The surface that this nanobody covered was a mostly helical patch on DNA polymerase subunit beta from Verrucomicrobiota, where prolines, methionines, a tyrosine and a leucine lay among charged side chains.

Here is the target sequence, possibly one domain of the protein: MLIDDRFKANAHDLCKQFGISRLYVFGSIARGEETHRSDIDFLAEFDTPSPATMPERYLGFIEEAQKRFDRPVQLMTPRMIRNPHLKRSIERDLTVIHE

And here is the starting nanobody: EVQLVESGGGLVQAGDSLRLSCTASGRTDDNPFMAWFRQAPGKEREFVSVIFWGEKYNDYADSVRGRFSISADSAKNTVYLQMNSLKPEDTAVYYCAVFMLVPNHDDHMIRVYTHWGQGTQVTVSS

Every structure and every effect on binding that we will discuss came from computational prediction, with nothing measured. Residues are numbered sequentially along each chain, without an antibody numbering scheme. Mutations were always in the nanobody, and each variant was made from and compared with the baseline, the best design up to that point.

Let us begin with F33Y and M109G. In CDR1, F33 rested against the target's P55, Y58 and L59, while M109 in CDR3 only grazed target Q17. The variant was predicted to bind worse than the starting design. It had no reliable placement on the target, so we can only infer that the added hydroxyl suited that nonpolar patch poorly, or that glycine loosened CDR3.

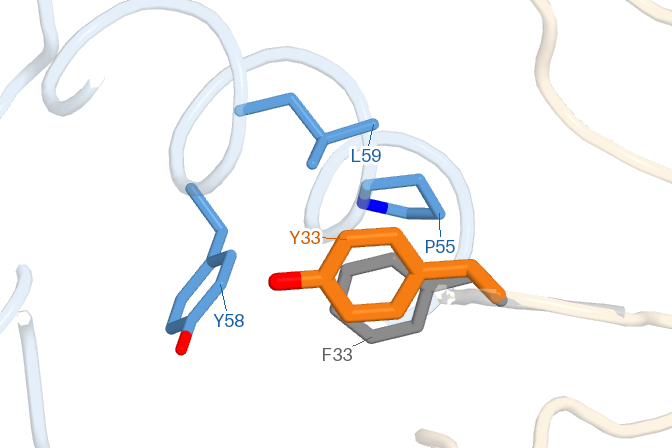
F33Y is overlaid on the baseline pose near target P55, Y58 and L59, with the old side chain gray, the new one orange and target residues blue. Each close-up shows one of several predicted models, with close polar atoms joined by dashes; some don't hold up in repeat predictions, and the text doesn't count them.

F33Y was also paired with K56G in CDR2, where the lysine lay against target M80 and made a backbone hydrogen bond with R82. This was a predicted loss, with no dependable pose. The shared tyrosine was a suspect, although removing the lysine side chain could have cost packing too.

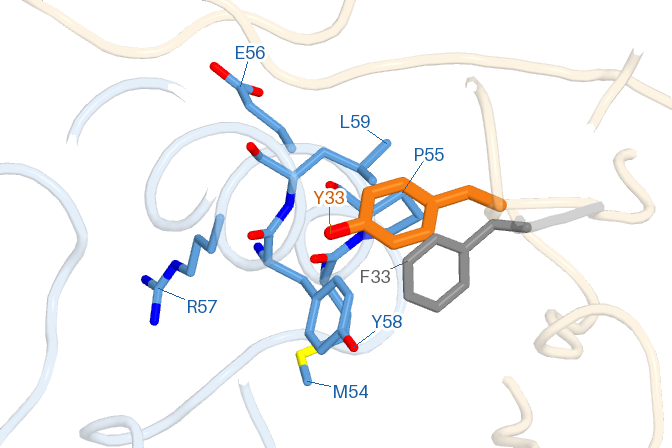
F33Y is overlaid beside the target stretch from M54 to L59.

Next, F33W enlarged the same ring, and F99V shrank a CDR3 residue that also touched target P55. The pair underperformed in silico, and its contacts were unresolved. Extra bulk on one side of that proline perhaps could not replace a ring on the other.

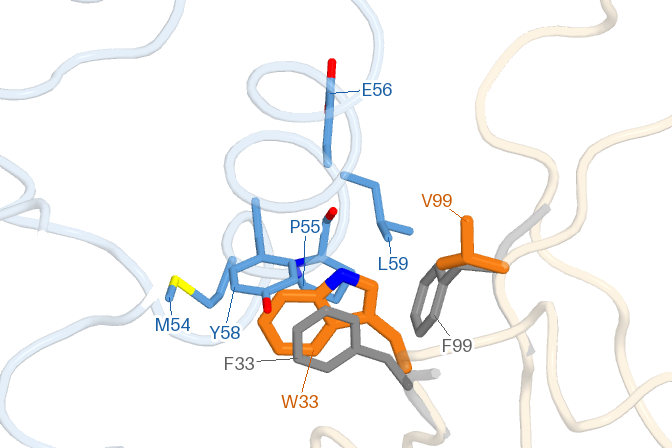
F33W and F99V are overlaid near target P55, E56, Y58 and L59.

E55D shortened a CDR2 residue that had a backbone hydrogen bond with target R82, and H108S replaced a CDR3 histidine with no consistent partner. Together they were expected to reduce affinity. No clear pose emerged, and the old contacts did not explain the result.

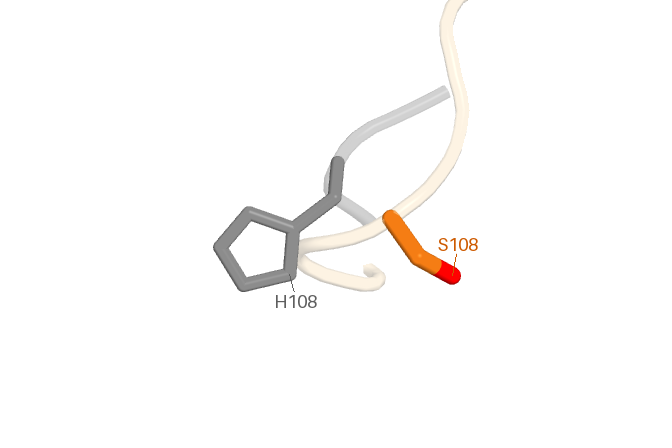
H108S is shown with no target residue near enough to draw.

What about F33W with E55F, putting larger rings at the positions facing target P55 and R82? This variant was predicted to bind more weakly and could not be placed with confidence. Tryptophan may have crowded the helix, or losing an acid near the arginine may have mattered.

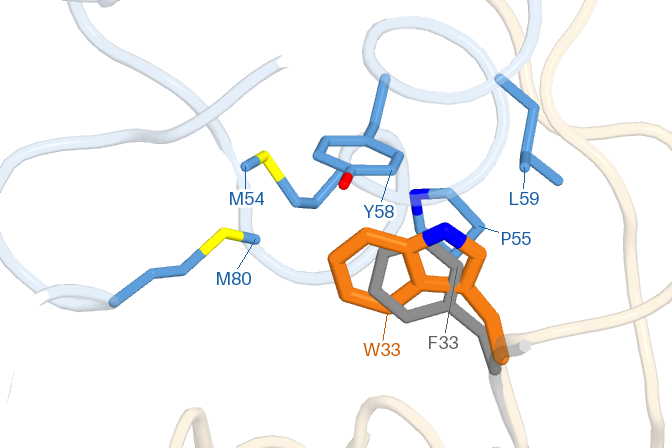
F33W is overlaid among target M54, P55, Y58, L59 and M80.

F33S and E55D made those same two contact residues smaller. The result was a predicted loss, with the geometry left uncertain. Serine would probably leave much of the target's hydrophobic patch uncovered, though its effect was not separated from the aspartate's.

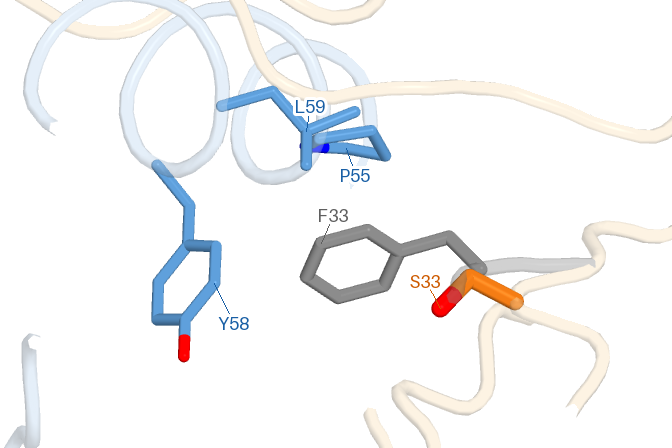
F33S is overlaid facing target P55, Y58 and L59.

Then came Y57A and M109G. The CDR2 tyrosine nestled against target M54, R79 and M80, whereas the methionine merely brushed Q17. The variant was predicted to bind worse. Its pose was unsettled, but alanine plausibly could not fill the space that a ring had occupied beside two methionines.

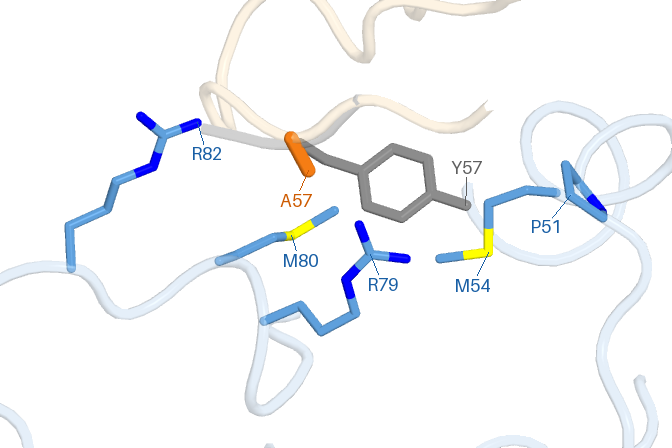
Y57A is overlaid near target M54, R79 and M80.

Within CDR3, F99L changed the ring on target P55, and L101P changed a leucine lying against target L59 and E63. This combination underperformed in silico and gave no trustworthy contacts. Leucine lacks a flat aromatic face and proline restricts the backbone, so either could have disturbed the loop's fit.

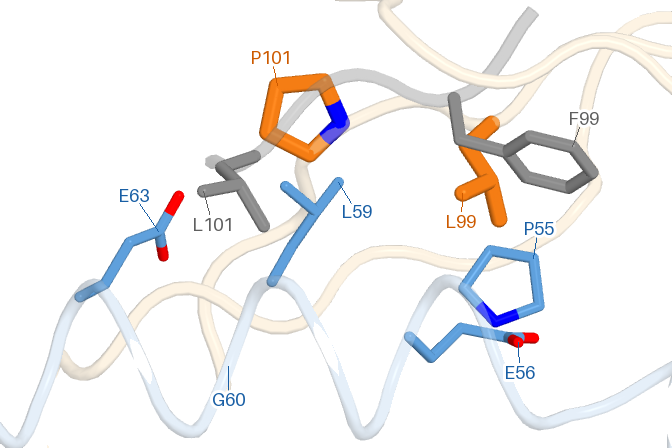
F99L and L101P appear with target P55, E56, L59 and E63.

In CDR2, F52N was combined with D59E. F52 leaned on target Y58, while D59 touched target P51 and formed a salt bridge with R79. Weaker binding was predicted, without a firm pose. Asparagine gave up an aromatic surface, and glutamate, although still acidic, may have been too long for the bridge.

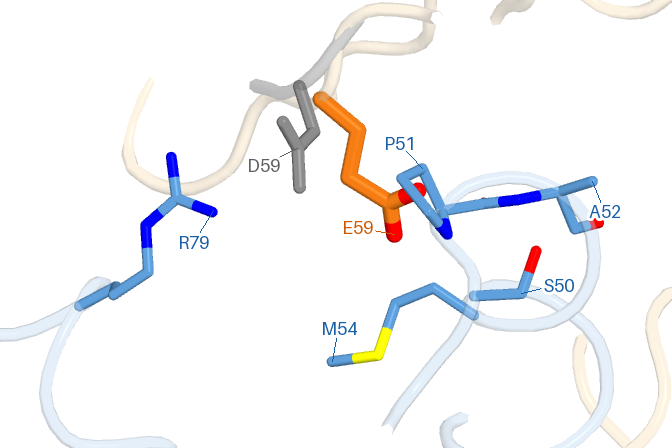
D59E is overlaid beside target P51, A52 and R79.

P32L replaced a CDR1 proline touching target L59, while F99L again altered the ring on target P55. These mutations were expected to reduce affinity. With no reliable structure to inspect, a more flexible CDR1 and the missing ring both remained possible causes.

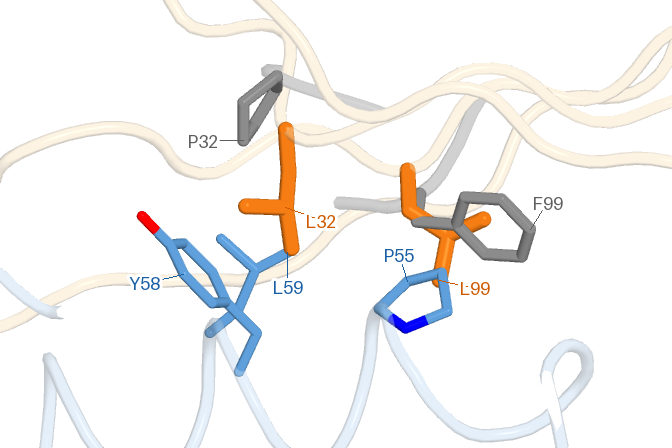
F99L and P32L are overlaid near target P55, Y58 and L59.

F33W and L101Q changed two residues that shared target L59 as a partner. The outcome was a predicted loss, and the new contacts were undetermined. Glutamine may have been too polar for that leucine, adding to any crowding from tryptophan.

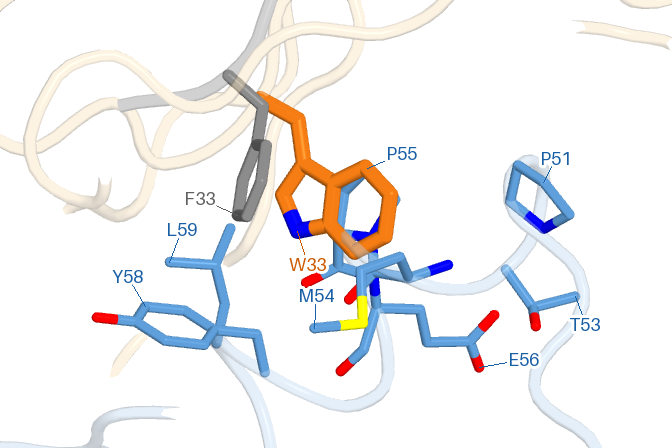
F33W is overlaid with target residues including P55, Y58 and L59.

Another variant joined F33W, over the target's hydrophobic patch, to D59L, at the salt bridge with target R79. It was predicted to bind worse and found no convincing placement. Leucine cannot form that bridge, which offered one likely reason.

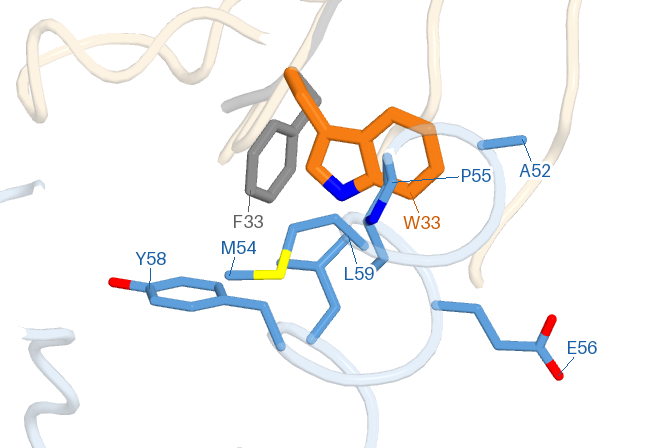
F33W is overlaid near target A52, M54, P55, Y58 and L59.

F33H put a more polar ring on the same patch, and V50I enlarged a CDR2 residue that only skimmed target P51 and P55. The pair underperformed in silico, leaving the starting design as the baseline. The pose was uncertain, but histidine's polarity or isoleucine's bulk might have spoiled the fit.

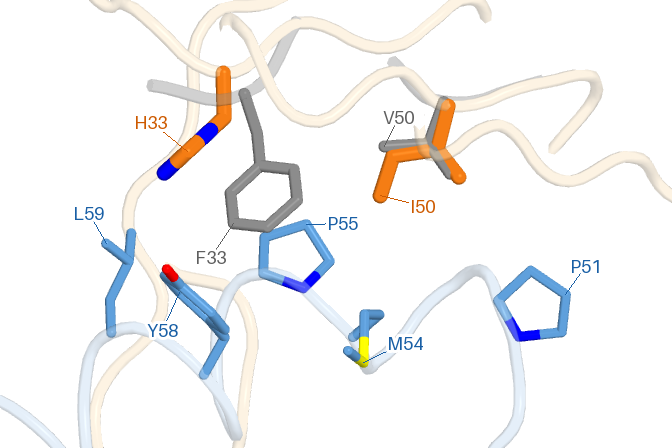
F33H and V50I are overlaid near target P51, P55, Y58 and L59.

Now consider F99W and M109H, at the ring on target P55 and the methionine grazing Q17. This variant was predicted to bind better and became the baseline. W99 kept P55 and also reached target E56, while H109 only brushed target E64. The broader ring was the likelier contributor, consistent with the predicted losses in variants carrying valine or leucine there, although neither mutation was tested alone.

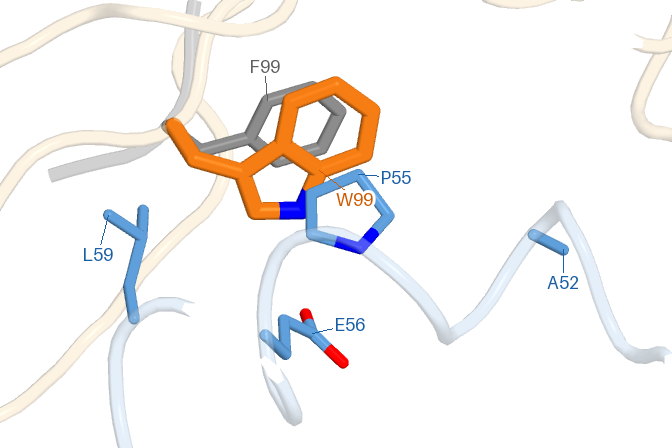
F99W appears with target A52, P55, E56 and L59.

On that background, Y57E replaced the tyrosine against target M54 and R79, and V112L lengthened a CDR3 valine touching target E56. The predicted loss was large, and no credible pose remained. Glutamate might seem a good partner for arginine, but charge probably could not substitute for the ring's packing.

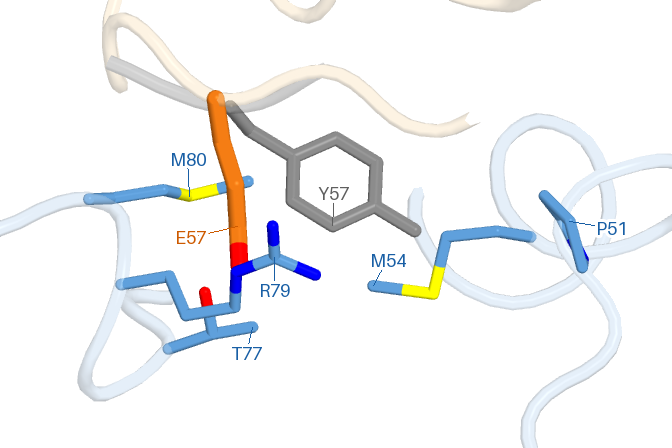
Y57E is overlaid beside target M54, R79 and M80.

D59N neutralized the partner of target R79, and D107E extended a CDR3 acid in glancing contact with target K67. These conservative changes were expected to reduce affinity greatly. The new contacts could not be established, but losing the salt bridge was a plausible cause.

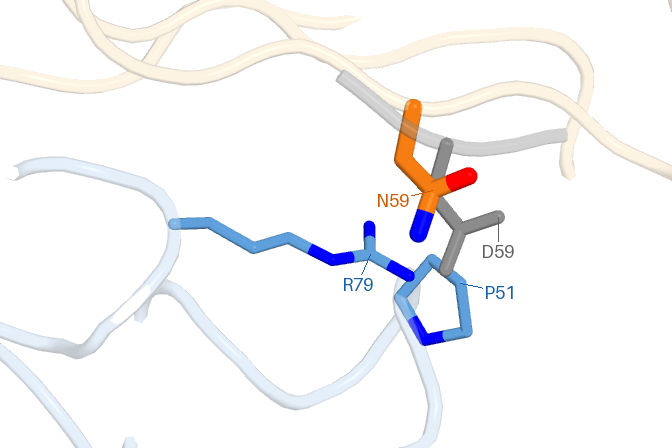
D59N is shown with target P51 and R79.

F33I and Y57R exchanged two rings, which in this baseline rested on target P55 and Y58, and on target M54 and R79, respectively. The variant was predicted to bind far more weakly, with no dependable placement. Lost aromatic packing may have been compounded by repulsion between the new arginine and target R79.

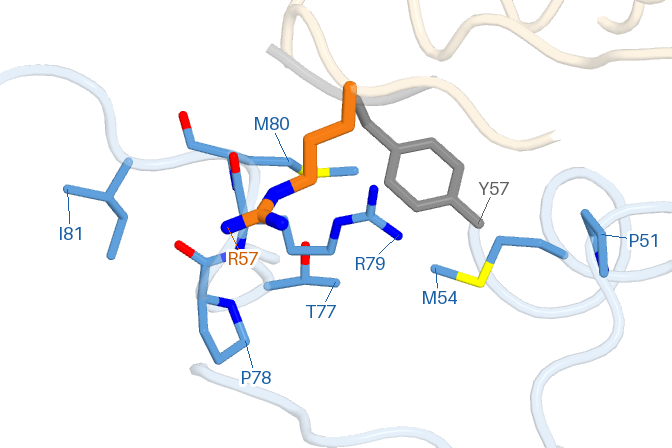
Y57R is overlaid among target P51, M54, R79 and M80.

Back in CDR3, H108P replaced a histidine now grazing target K67, and I110S replaced an isoleucine lying against target E63. The pair outperformed the baseline in silico, and both mutations were carried forward. P108 lightly touched target Q17 and E64, and S110 had no lasting partner. Meanwhile, the nanobody's L101 lost target L59, and its R111 came near the similarly charged target K67. These contacts did not explain the gain, though proline may have favored a useful loop shape.

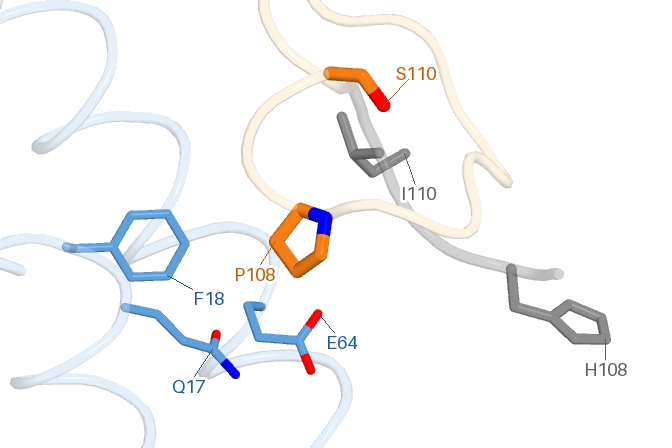
H108P and I110S appear near target Q17, F18 and E64, with the old binder overlaid on the new pose.

From there, G54R added a side chain at a CDR2 position with no regular target contact, and V112L enlarged the valine now touching target E56 and L59. This variant was predicted to bind more tightly, and both mutations were kept. R54 formed a hydrogen bond with target Q74, while L112 lay on target L59 and made a backbone hydrogen bond with E63. The nanobody's L101 gained target L59, I62 and E63, although its P32 lost L59 and its F33 lost M80. The new bonds and resettled CDR3 may both have helped. Since V112L was compatible with a gain here, Y57E was the likelier culprit in their earlier pairing.

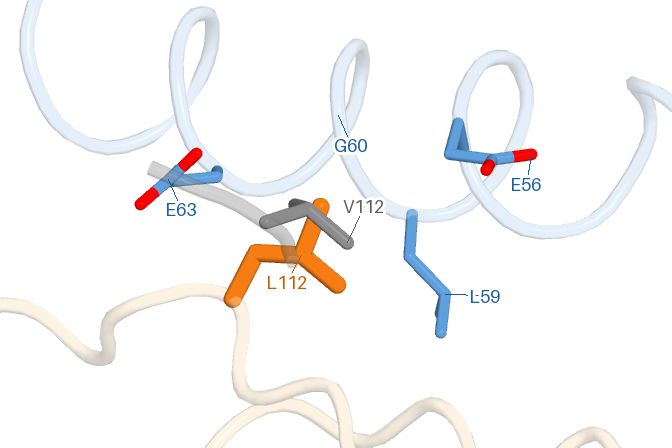
V112L appears near target E56, L59, G60 and E63, with the old binder overlaid on the new pose.

That variant was the best overall, carrying G54R, F99W, H108P, M109H, I110S and V112L. It was predicted to bind far better than the start, with moderate confidence in the modelled interface.

Here is its sequence: EVQLVESGGGLVQAGDSLRLSCTASGRTDDNPFMAWFRQAPGKEREFVSVIFWREKYNDYADSVRGRFSISADSAKNTVYLQMNSLKPEDTAVYYCAVWMLVPNHDDPHSRLYTHWGQGTQVTVSS

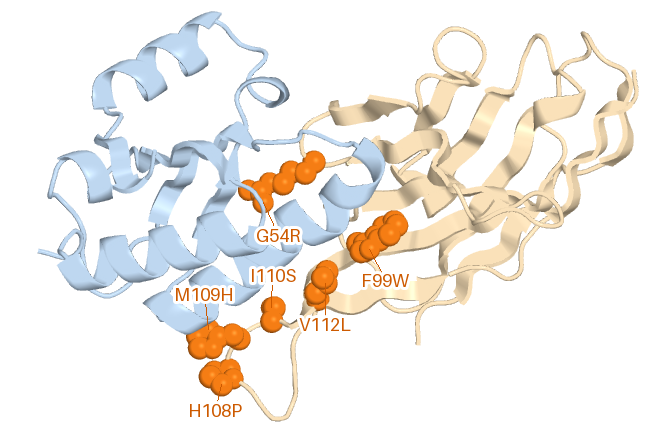
The whole final complex is shown with the target pale blue, the binder pale orange and the side chains that differ from the start as orange spheres.

So what did this target want from a binder? The predictions favored aromatic cover for its nonpolar surface: F33 on target M54, P55, Y58 and L59, framework F47 on P51 and A52, F52 on Y58 and M80, and Y57 on M54, R79 and M80. They also favored a broad ring at nanobody position 99, where tryptophan covered target P55 and, in the final model, hydrogen bonded to E56. Leucines at 101 and 112 completed the packing around target L59.

Around that core, the favored design paired D59 with target R79 and R54 with target Q74. Its H109 ended up against target Q66 and K67, with a hydrogen bond to D70, in a loop carrying proline at 108 and serine at 110.

The predictions disfavored every variant that replaced the nanobody's F33, Y57 or D59, even conservatively, or removed the ring at 99. Because mutations always came in pairs, those individual preferences remained inferences. Taken together, the predictions favored keeping the aromatic core and its salt bridge while adjusting CDR3 and adding polar contacts at the rim.